Shaping a minibinder for a bacterial tRNA-specific adenosine deaminase

A tryptophan on a strand of this bacterial tRNA-specific adenosine deaminase marks the binding site. Around it lie loops bearing phenylalanines and a leucine, and helices bearing glutamates and lysines. The binder is a 77-residue miniprotein that meets this surface mainly with its first two helices.

Target sequence: MKQFFMKLALEEAKKALETGDVPIGCVITYRGEVIAKDHNRVEEFSDPTAHAEILAISTAGRKIGVKNLRECEIYVTLEPCPMCAGAIALAGFKKLYFGAFNLKHGAVANRFFIAEEYKIPWEHIPCKECENLLKEFFKGVRKGEF

Starting binder: NLERRLRNLIYAVLTALKAAEEDDDEEAVEEIAEDMEENAKGLGERAQKVAAKLRAAIEANPGDTKKVIEAFKKAIQ

Predicted complex (target, then binder):
């Protein structure tokens, strides 16, 4: 099931390409069922905080009608940045999964350790396609294709 | 726990190096080393020594990511 939800997050990440956004996707599950999914919309919304995780968390909270997501699991194609790791931690998620490490800005296992500090269990689900999608996006940006 | 954080950093770095090797991406290898050096600063002297071993492996095996990975793994055993 974990690989399936990560694949769904990857499919969501691909949608970000339609608006020239960095292709990061997020899926939130409640009792083994998807209740929210979204992708990076920073360019689409002209909003530097419109990350996949932030948007999906907001949707999940409204859908369940609670402020605490302790029964939910969150799947992200890329290791969360400090903003999103903080949002995940304060929402109290049962577990965090991510597909690719973010050595430069990752706030789980690289630059910072926010999940550990807030006792949010996490697991890396190796996702070569998640890595490749990001790599191809940034190659396109360097060539001026966007 | 500095030991657990260092183990996770090493795992993240090795994962990234393997991807760079598979994609024949020499520029990524240098960026990985720079990021590891920066992230190691907050993990103490042992972590910084581990990052230096990656740098040494790169200097000893220029342009050969497979040998960089082999040398780095051997150095941190």
């Amino acid at each position: 099931m974990k690989q399936f939800f990560m694949k769904l997050a990857l499919e969501e990440a691909k949608k970000a390409l339609e608006t020239g956004d960095v292709p990061i996707g997020c899926v939130i599950t409640y009792r083994g069922e998807v209740i929210a999914k979204d992708h990076n919309r920073v360019e689409e919304f002209s909003d530097p905080t419109a990350h996949a995780e932030i948007l999906a968390i907001s949707t999940a909270g409204r859908k369940i009608g609670v402020k605490n997501l302790r029964e939910c699991e969150i799947y992200v194609t890329l290791e969360p940045c400090p903003m999103c790791a903080g949002a995940i931690a304060l929402a109290g998620f049962k577990k965090l999964y991510f597909g690719a490490f973010n050595l430069k800005h990752g706030a789980v296992a690289n630059r910072f350790f926010i999940a550990e500090e807030y006792k949010i269990p996490w697991e890396h689900i190796p996702c070569k396609e998640c890595e490749n999608l990001l790599k191809e996006f940034f190659k396109g940006v360097r060539k001026g294709e966007f | 726990n500095l030991e657990r954080r260092l183990r996770n950093l090493i795992y993240a770095v090795l994962t990234a190096l393997k991807a760079a090797e598979e994609d024949d991406d020499e520029e990524a290898v240098e960026e990985i080393a720079e990021d590891m050096e920066e992230n190691a600063k907050g993990l103490g002297e042992r972590a910084q020594k581990v990052a230096a071993k990656l740098r040494a492996a790169i200097e000893a095996n220029p342009g050969d990511t497979k040998k960089v990975i082999e040398a780095f793994k051997k150095a941190i055993q």

All structures and binding effects here are computational predictions, with no experimental measurement behind them. Each step mutates the binder and is compared with the parent sequence, meaning the best design up to that point.

1. What does D35A do, given that the binder's Asp35, on helix 2, lies against the target's Leu103 and Lys104 and forms a salt bridge with the lysine? It is predicted to diminish binding and is dropped. Alanine still touches Leu103 but loses Lys104 altogether, and the binder's Ala16 slips away from Leu103. A methyl group is probably too short to cover this part of the target loop.

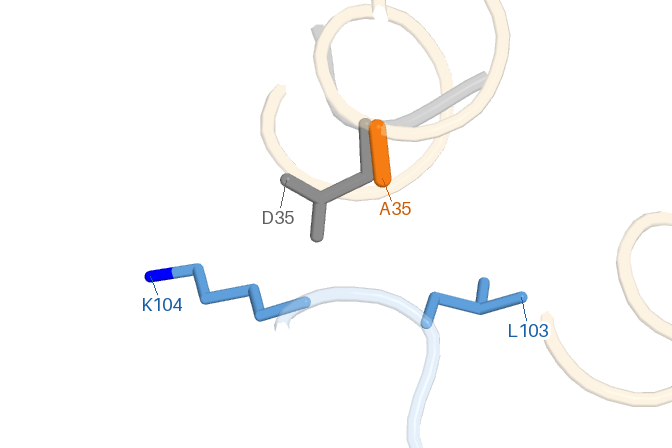
D35A beside the target's Leu103 and Lys104, with the old side chain in gray, the new one in orange and target residues in blue. Here and below, any dashes link polar atoms that lie close in one sampled model; only those that persist from model to model count as bonds in the text.

2. How does V13L fare on helix 1, where Val13 only grazes the target's Leu103? Predicted binding is about the same, so valine stays. Leucine makes equally faint contact, and although the binder's Leu9 now meets the target's Asn110, position 13 seems too peripheral for the extra carbon to help.

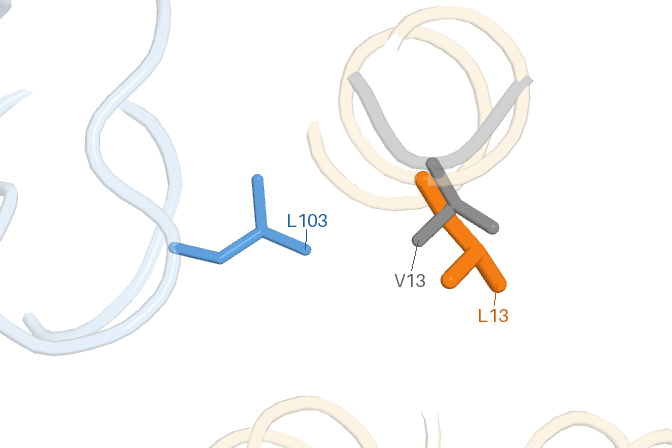
V13L near the target's Leu103.

3. What follows from pairing A12L with N39Q? Ala12, on helix 1, rests on the target's Phe101, while Asn39, on helix 2, touches its Asn110 and hydrogen-bonds to the backbone of its Leu103. The calculation strongly disfavors the pair, which is discarded. No reliable binding arrangement emerges, so new contacts cannot be described. Either larger side chain might crowd a close fit.

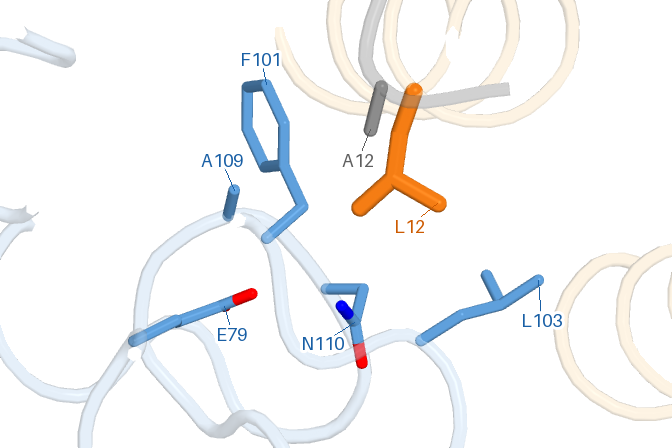
A12L with the target's Phe101, Leu103 and Asn110 among the surrounding residues.

4. What about N8Y with A16K, on helix 1, where Asn8 touches the target's Trp122 and Ala16 its Leu103? Together they are predicted to boost binding, and both enter the parent sequence. Tyr8 spreads across Ala109, Phe113 and Trp122. Lys16 lays its hydrocarbon stem along Phe101 and Leu103 and forms a salt bridge with Glu131. Added nonpolar burial and the charge pairing are both plausible reasons, but their shares cannot be separated.

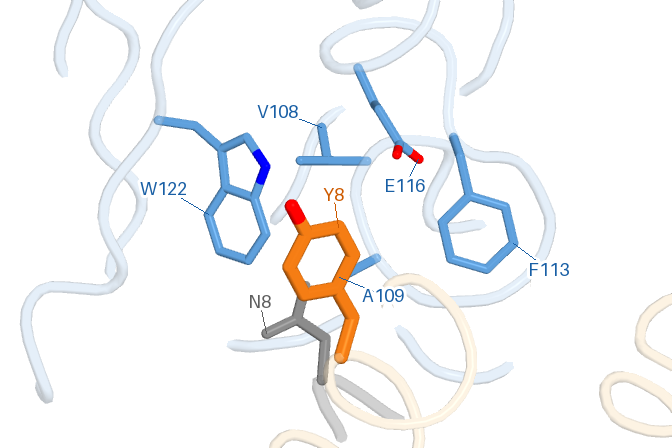
N8Y among target residues including Ala109, Phe113 and Trp122.

5. How do R5Q and Y8E affect the start of helix 1? Arg5 leans on the target's Phe113 and pairs with Glu116 and Glu117, and Tyr8 covers Ala109, Phe113 and Trp122. The predicted loss of binding is large, and neither mutation is kept. Gln5 retains Phe113 but has no salt bridges, while Glu8 touches Trp122 and puts a negative charge close to Glu116. Removing a positive charge and adding a negative one probably suits this acidic patch poorly.

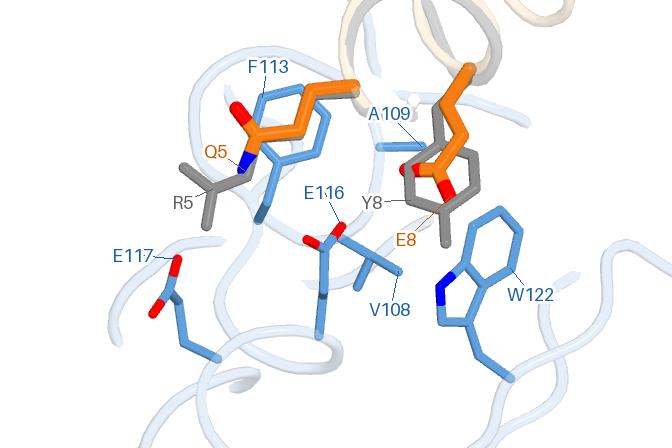
R5Q and Y8E facing the target's Phe113, Glu116, Glu117 and Trp122.

6. What comes of A19Y, farther along helix 1, where Ala19 scarcely reaches the target's Lys128? The calculation favors it, and Tyr19 joins the parent sequence. The ring settles against Lys128 and Glu131, and the binder's Lys16 gains a hydrogen bond to the backbone of Phe101. Long charged side chains have nonpolar stems, and tyrosine likely covers these while its hydroxyl remains comfortable in polar surroundings.

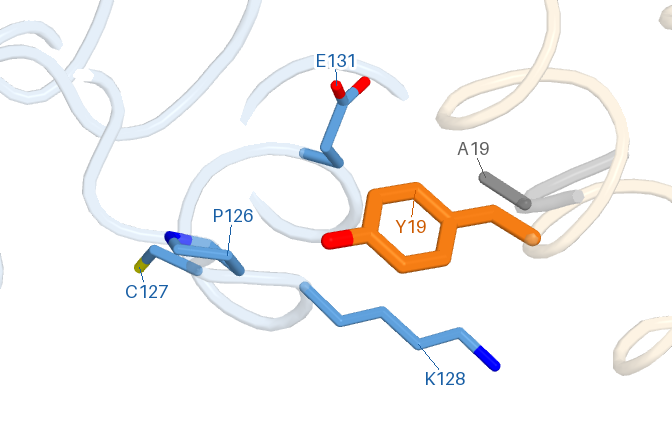
A19Y beside the target's Lys128 and Glu131.

7. How does the interface respond to A12V, which enlarges the alanine resting on the target's Phe101? This mutation is predicted to diminish binding sharply and is rejected. Valine touches Leu103 as well as Phe101, but the binder's Arg5 loses its salt bridges to Glu116 and Glu117, and its Tyr11 no longer lies against His124. The branched side chain may wedge helix 1 out of position. Leucine in step 3 fits that reading, though it came with another mutation.

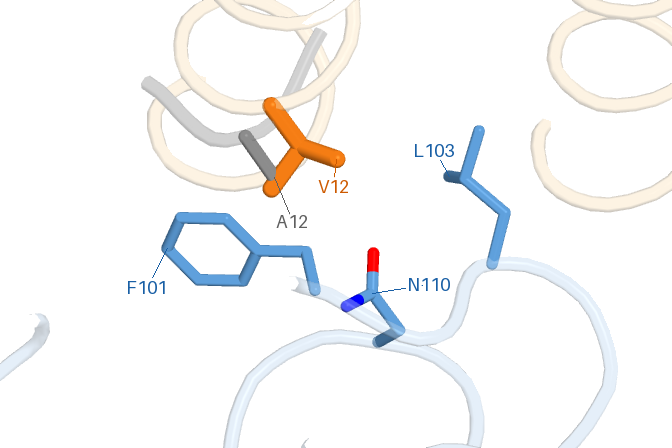
A12V next to the target's Phe101, Leu103 and Asn110.

8. What happens with Y8V and E38Q, when Tyr8 spans the target's Ala109, Phe113 and Trp122, and Glu38 on helix 2 just brushes its Arg111? The calculation shows no clear preference, and the parent sequence stands. Val8 keeps Ala109 and Trp122 but not Phe113, and Gln38 has no lasting contact. Unless the mutations offset each other, a smaller nonpolar side chain seems enough at position 8.

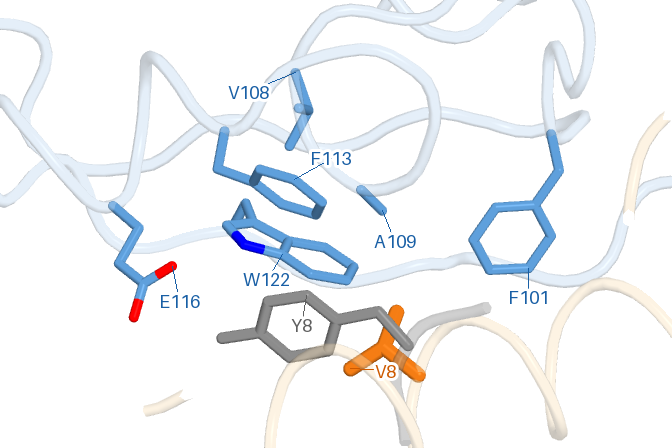
Y8V among target residues including Ala109, Phe113 and Trp122.

9. What is the effect of R4E, a charge reversal at the helix 1 arginine that pairs with the target's Glu116? Predicted binding hardly changes, and Arg4 is retained. Glu4 makes no steady contact, while the backbone of the binder's Asn1 picks up a hydrogen bond to Glu116. Near the end of the helix, the glutamate can probably turn toward water, and the original salt bridge appears dispensable.

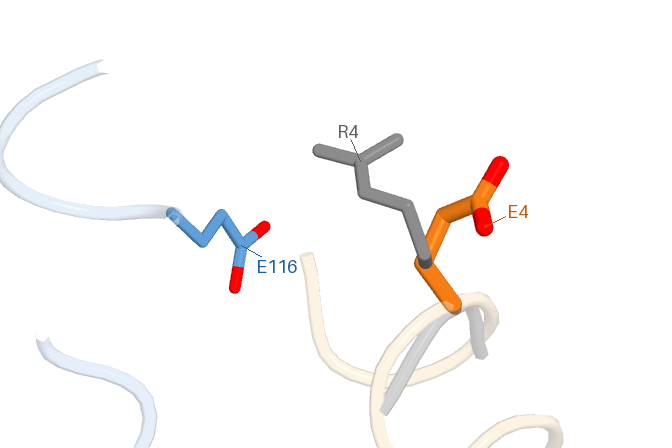
R4E near the target's Glu116.

10. And R4L combined with R5P? Both arginines pair with the target's Glu116, and Arg5 also reaches Glu117 and Phe113. The combination is heavily disfavored by the calculation and goes no further. Leu4 only skims Glu116, and Pro5 keeps Phe113 without any charge pairing. Since position 4 tolerated glutamate, suspicion falls on the loss of Arg5 or on proline disturbing the helix, although neither is tested alone.

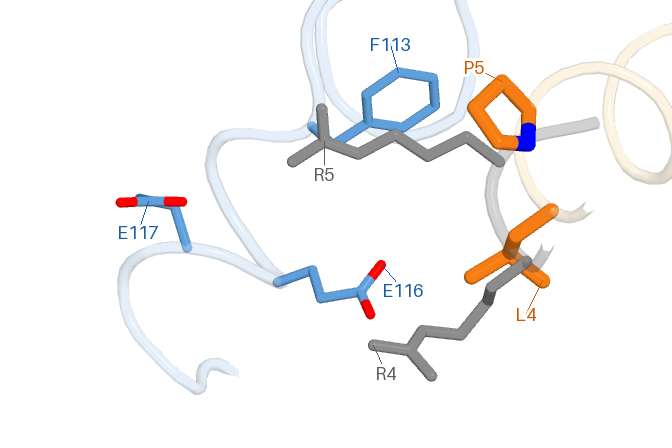
R4L and R5P opposite the target's Phe113, Glu116 and Glu117.

11. Where do Y8W and Y19P lead, with Tyr8 lying over the target's Ala109, Phe113 and Trp122, and Tyr19 over its Lys128 and Glu131? They are predicted to diminish binding greatly, so both tyrosines stay. Trp8 keeps the old contacts and adds Glu116, but Pro19 merely grazes Lys135. The binder's Glu22 and Asp23 lose their salt bridges to Lys128, and its Tyr11 loses a hydrogen bond to His124. Proline, which cannot donate a backbone hydrogen bond, may distort the helix, though the tryptophan could share the blame.

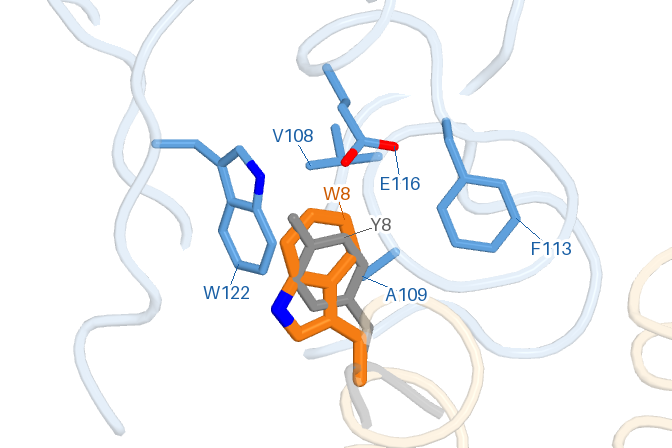
Y8W among target residues including Ala109, Phe113, Glu116 and Trp122.

12. What does M36F do on helix 2, where Met36 has no persistent contact with the target? It is predicted to boost binding and becomes part of the parent sequence. Phe36 has no steady target contact either, so direct contacts do not explain the gain. Elsewhere, the binder's Leu9 and Asn39 settle against Asn110 and its Arg5 against Glu116, while Lys16 loses side-chain contact with Phe101. The ring may adjust how the binder's own helices fit together.

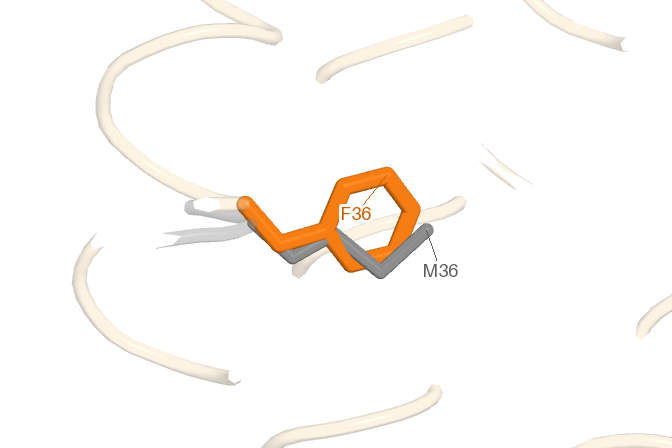
M36F, with no target residue close enough to be drawn.

13. How does N39D fare, given that Asn39 touches the target's Asn110 and hydrogen-bonds to the backbone of its Leu103? The calculation disfavors it by a wide margin, and Asn39 stays. Aspartate gives up those contacts for a salt bridge with Arg111, and the binder's Ile32 and Asp35 lose their snug fit against Leu103 and Lys104, respectively. Asparagine's amide can donate a hydrogen bond to a backbone carbonyl, as a carboxylate cannot, and this probably anchors helix 2.

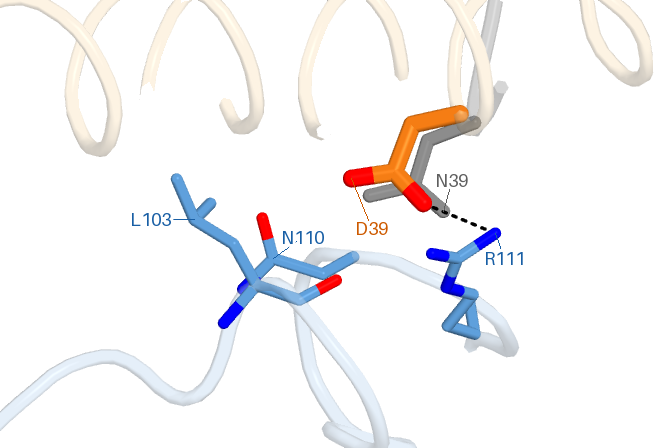
N39D beside the target's Leu103, Asn110 and Arg111.

14. What about E38D, which shortens a glutamate that now forms a salt bridge with the target's Arg111? Binding is predicted to be essentially unchanged, and Glu38 remains. Asp38 only just reaches the arginine. As with glutamine in step 8, losing touch with Arg111 seems to cost little, perhaps because water competes for these charges.

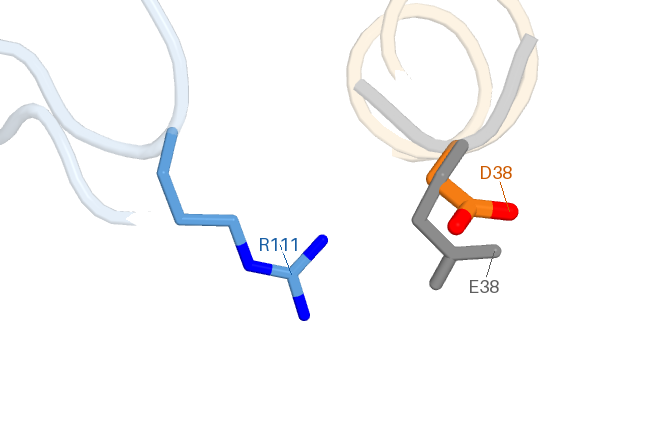
E38D near the target's Arg111.

15. What does D35L make of the position where Asp35 lies against the target's Leu103 and Lys104 and pairs with the lysine's charge? The calculation rates it about level with the parent sequence, which is kept. Leucine forms no salt bridge but still covers both residues, and the binder's Asn39 gains a hydrogen bond to Asn110. Set beside the alanine of step 1, this suggests that reaching Lys104 matters more than carrying a negative charge.

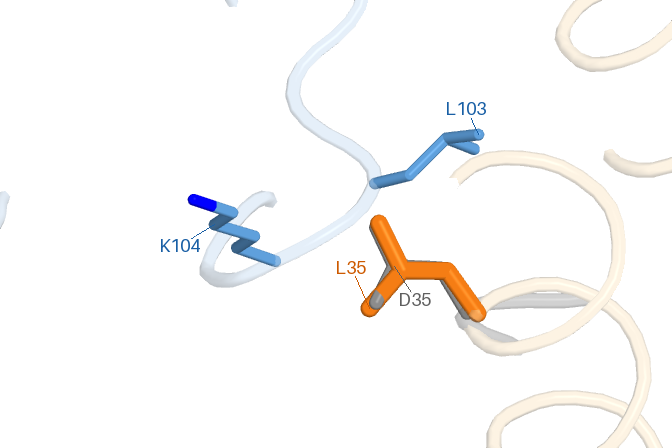
D35L against the target's Leu103 and Lys104.

16. What happens when E22D and D23E swap the acids at the end of helix 1? Glu22 pairs with the target's Lys128, and Asp23 with Lys128 and Lys135. The swap is predicted to diminish binding and is set aside. Asp22 still pairs with Lys128, but Glu23 only brushes Lys128, Asn132 and Lys135. Net charge is unchanged, so placement is the likely issue, perhaps mostly at position 23.

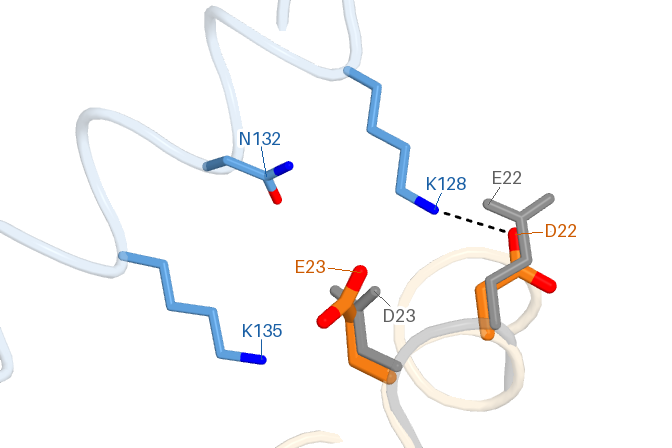
E22D and D23E facing the target's Lys128, Asn132 and Lys135.

17. How does K16H compare, when Lys16 touches the target's Leu103, hydrogen-bonds to the backbone of Phe101 and forms a salt bridge with Glu131? It is disfavored by the calculation, and lysine is retained. Histidine keeps the backbone bond and fits against Phe101, Leu103 and Glu131, but offers the glutamate a hydrogen bond in place of the salt bridge. Being mostly uncharged at neutral pH, it is probably the poorer partner.

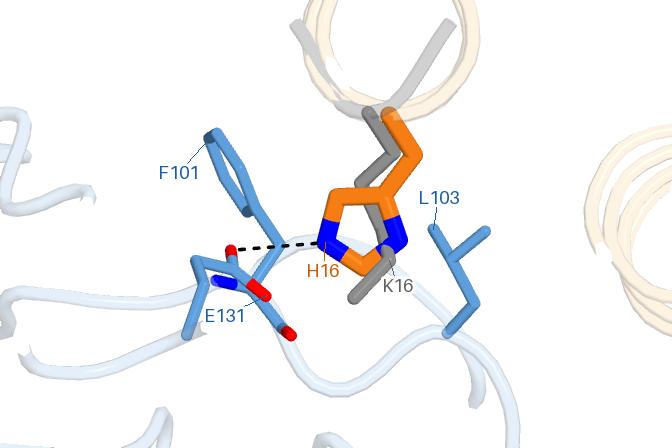
K16H among the target's Phe101, Leu103 and Glu131.

18. What results from L43N on helix 2, where Leu43 sits against the target's Phe113? A steep drop in binding is predicted, and Leu43 is kept. Asparagine makes only glancing contact with Asn110 and Phe113, and the binder's Asn39 loses touch with Asn110. The binder's Leu9 now meets Phe113, evidently without making up the loss. A polar amide is likely a poor cover for this aromatic ring.

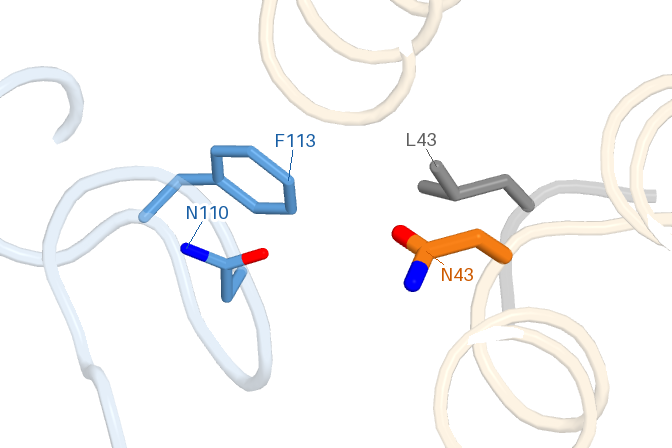
L43N near the target's Asn110 and Phe113.

The best design overall is the parent sequence from step 12, carrying N8Y, A16K, A19Y and M36F. It is predicted to bind far better than the starting design, and its interface is modelled with confidence.

Final binder: NLERRLRYLIYAVLTKLKYAEEDDDEEAVEEIAEDFEENAKGLGERAQKVAAKLRAAIEANPGDTKKVIEAFKKAIQ

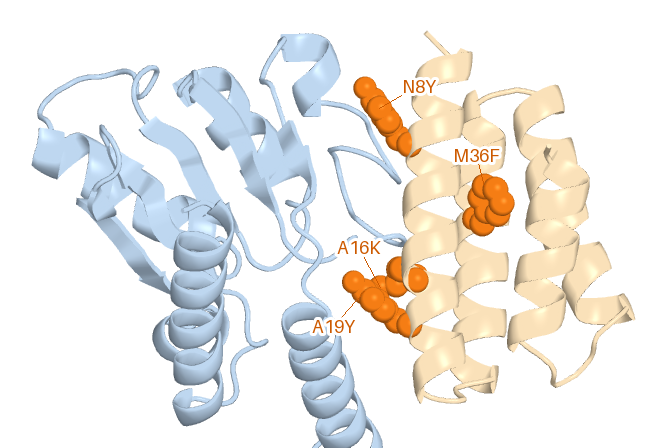
The whole final complex, with the target in pale blue, the binder in pale orange and the side chains that differ from the start as orange spheres.

What does this target want from a binder? Along helix 1, the predictions favor a small alanine at 12 against the target's Phe101, a lysine at 16 reaching Glu131, and a tyrosine at 19 over Lys128 and Glu131. Position 8 appears to suit a side chain that covers Ala109 and Trp122, whether tyrosine or valine. Arg5 facing Glu116 and Glu117, and Asp23 facing Lys128 and Lys135, look worth keeping, though they were changed only in paired mutations.

On helix 2, the calculation favors asparagine at 39 for the target's Leu103 backbone, leucine at 43 for Phe113, and enough length at 35 to reach Lys104. It also prefers phenylalanine to methionine at 36, away from direct contact. Positions 4, 13 and 38 are indifferent to the substitutions tried.

The predictions argue against extra bulk at 12, alanine at 35, histidine at 16, a carboxylate at 39 and a polar amide at 43. Less certainly, they disfavor an acid at 8 and prolines in helix 1. A new contact or salt bridge is no predicted gain if it displaces those that seat the helices.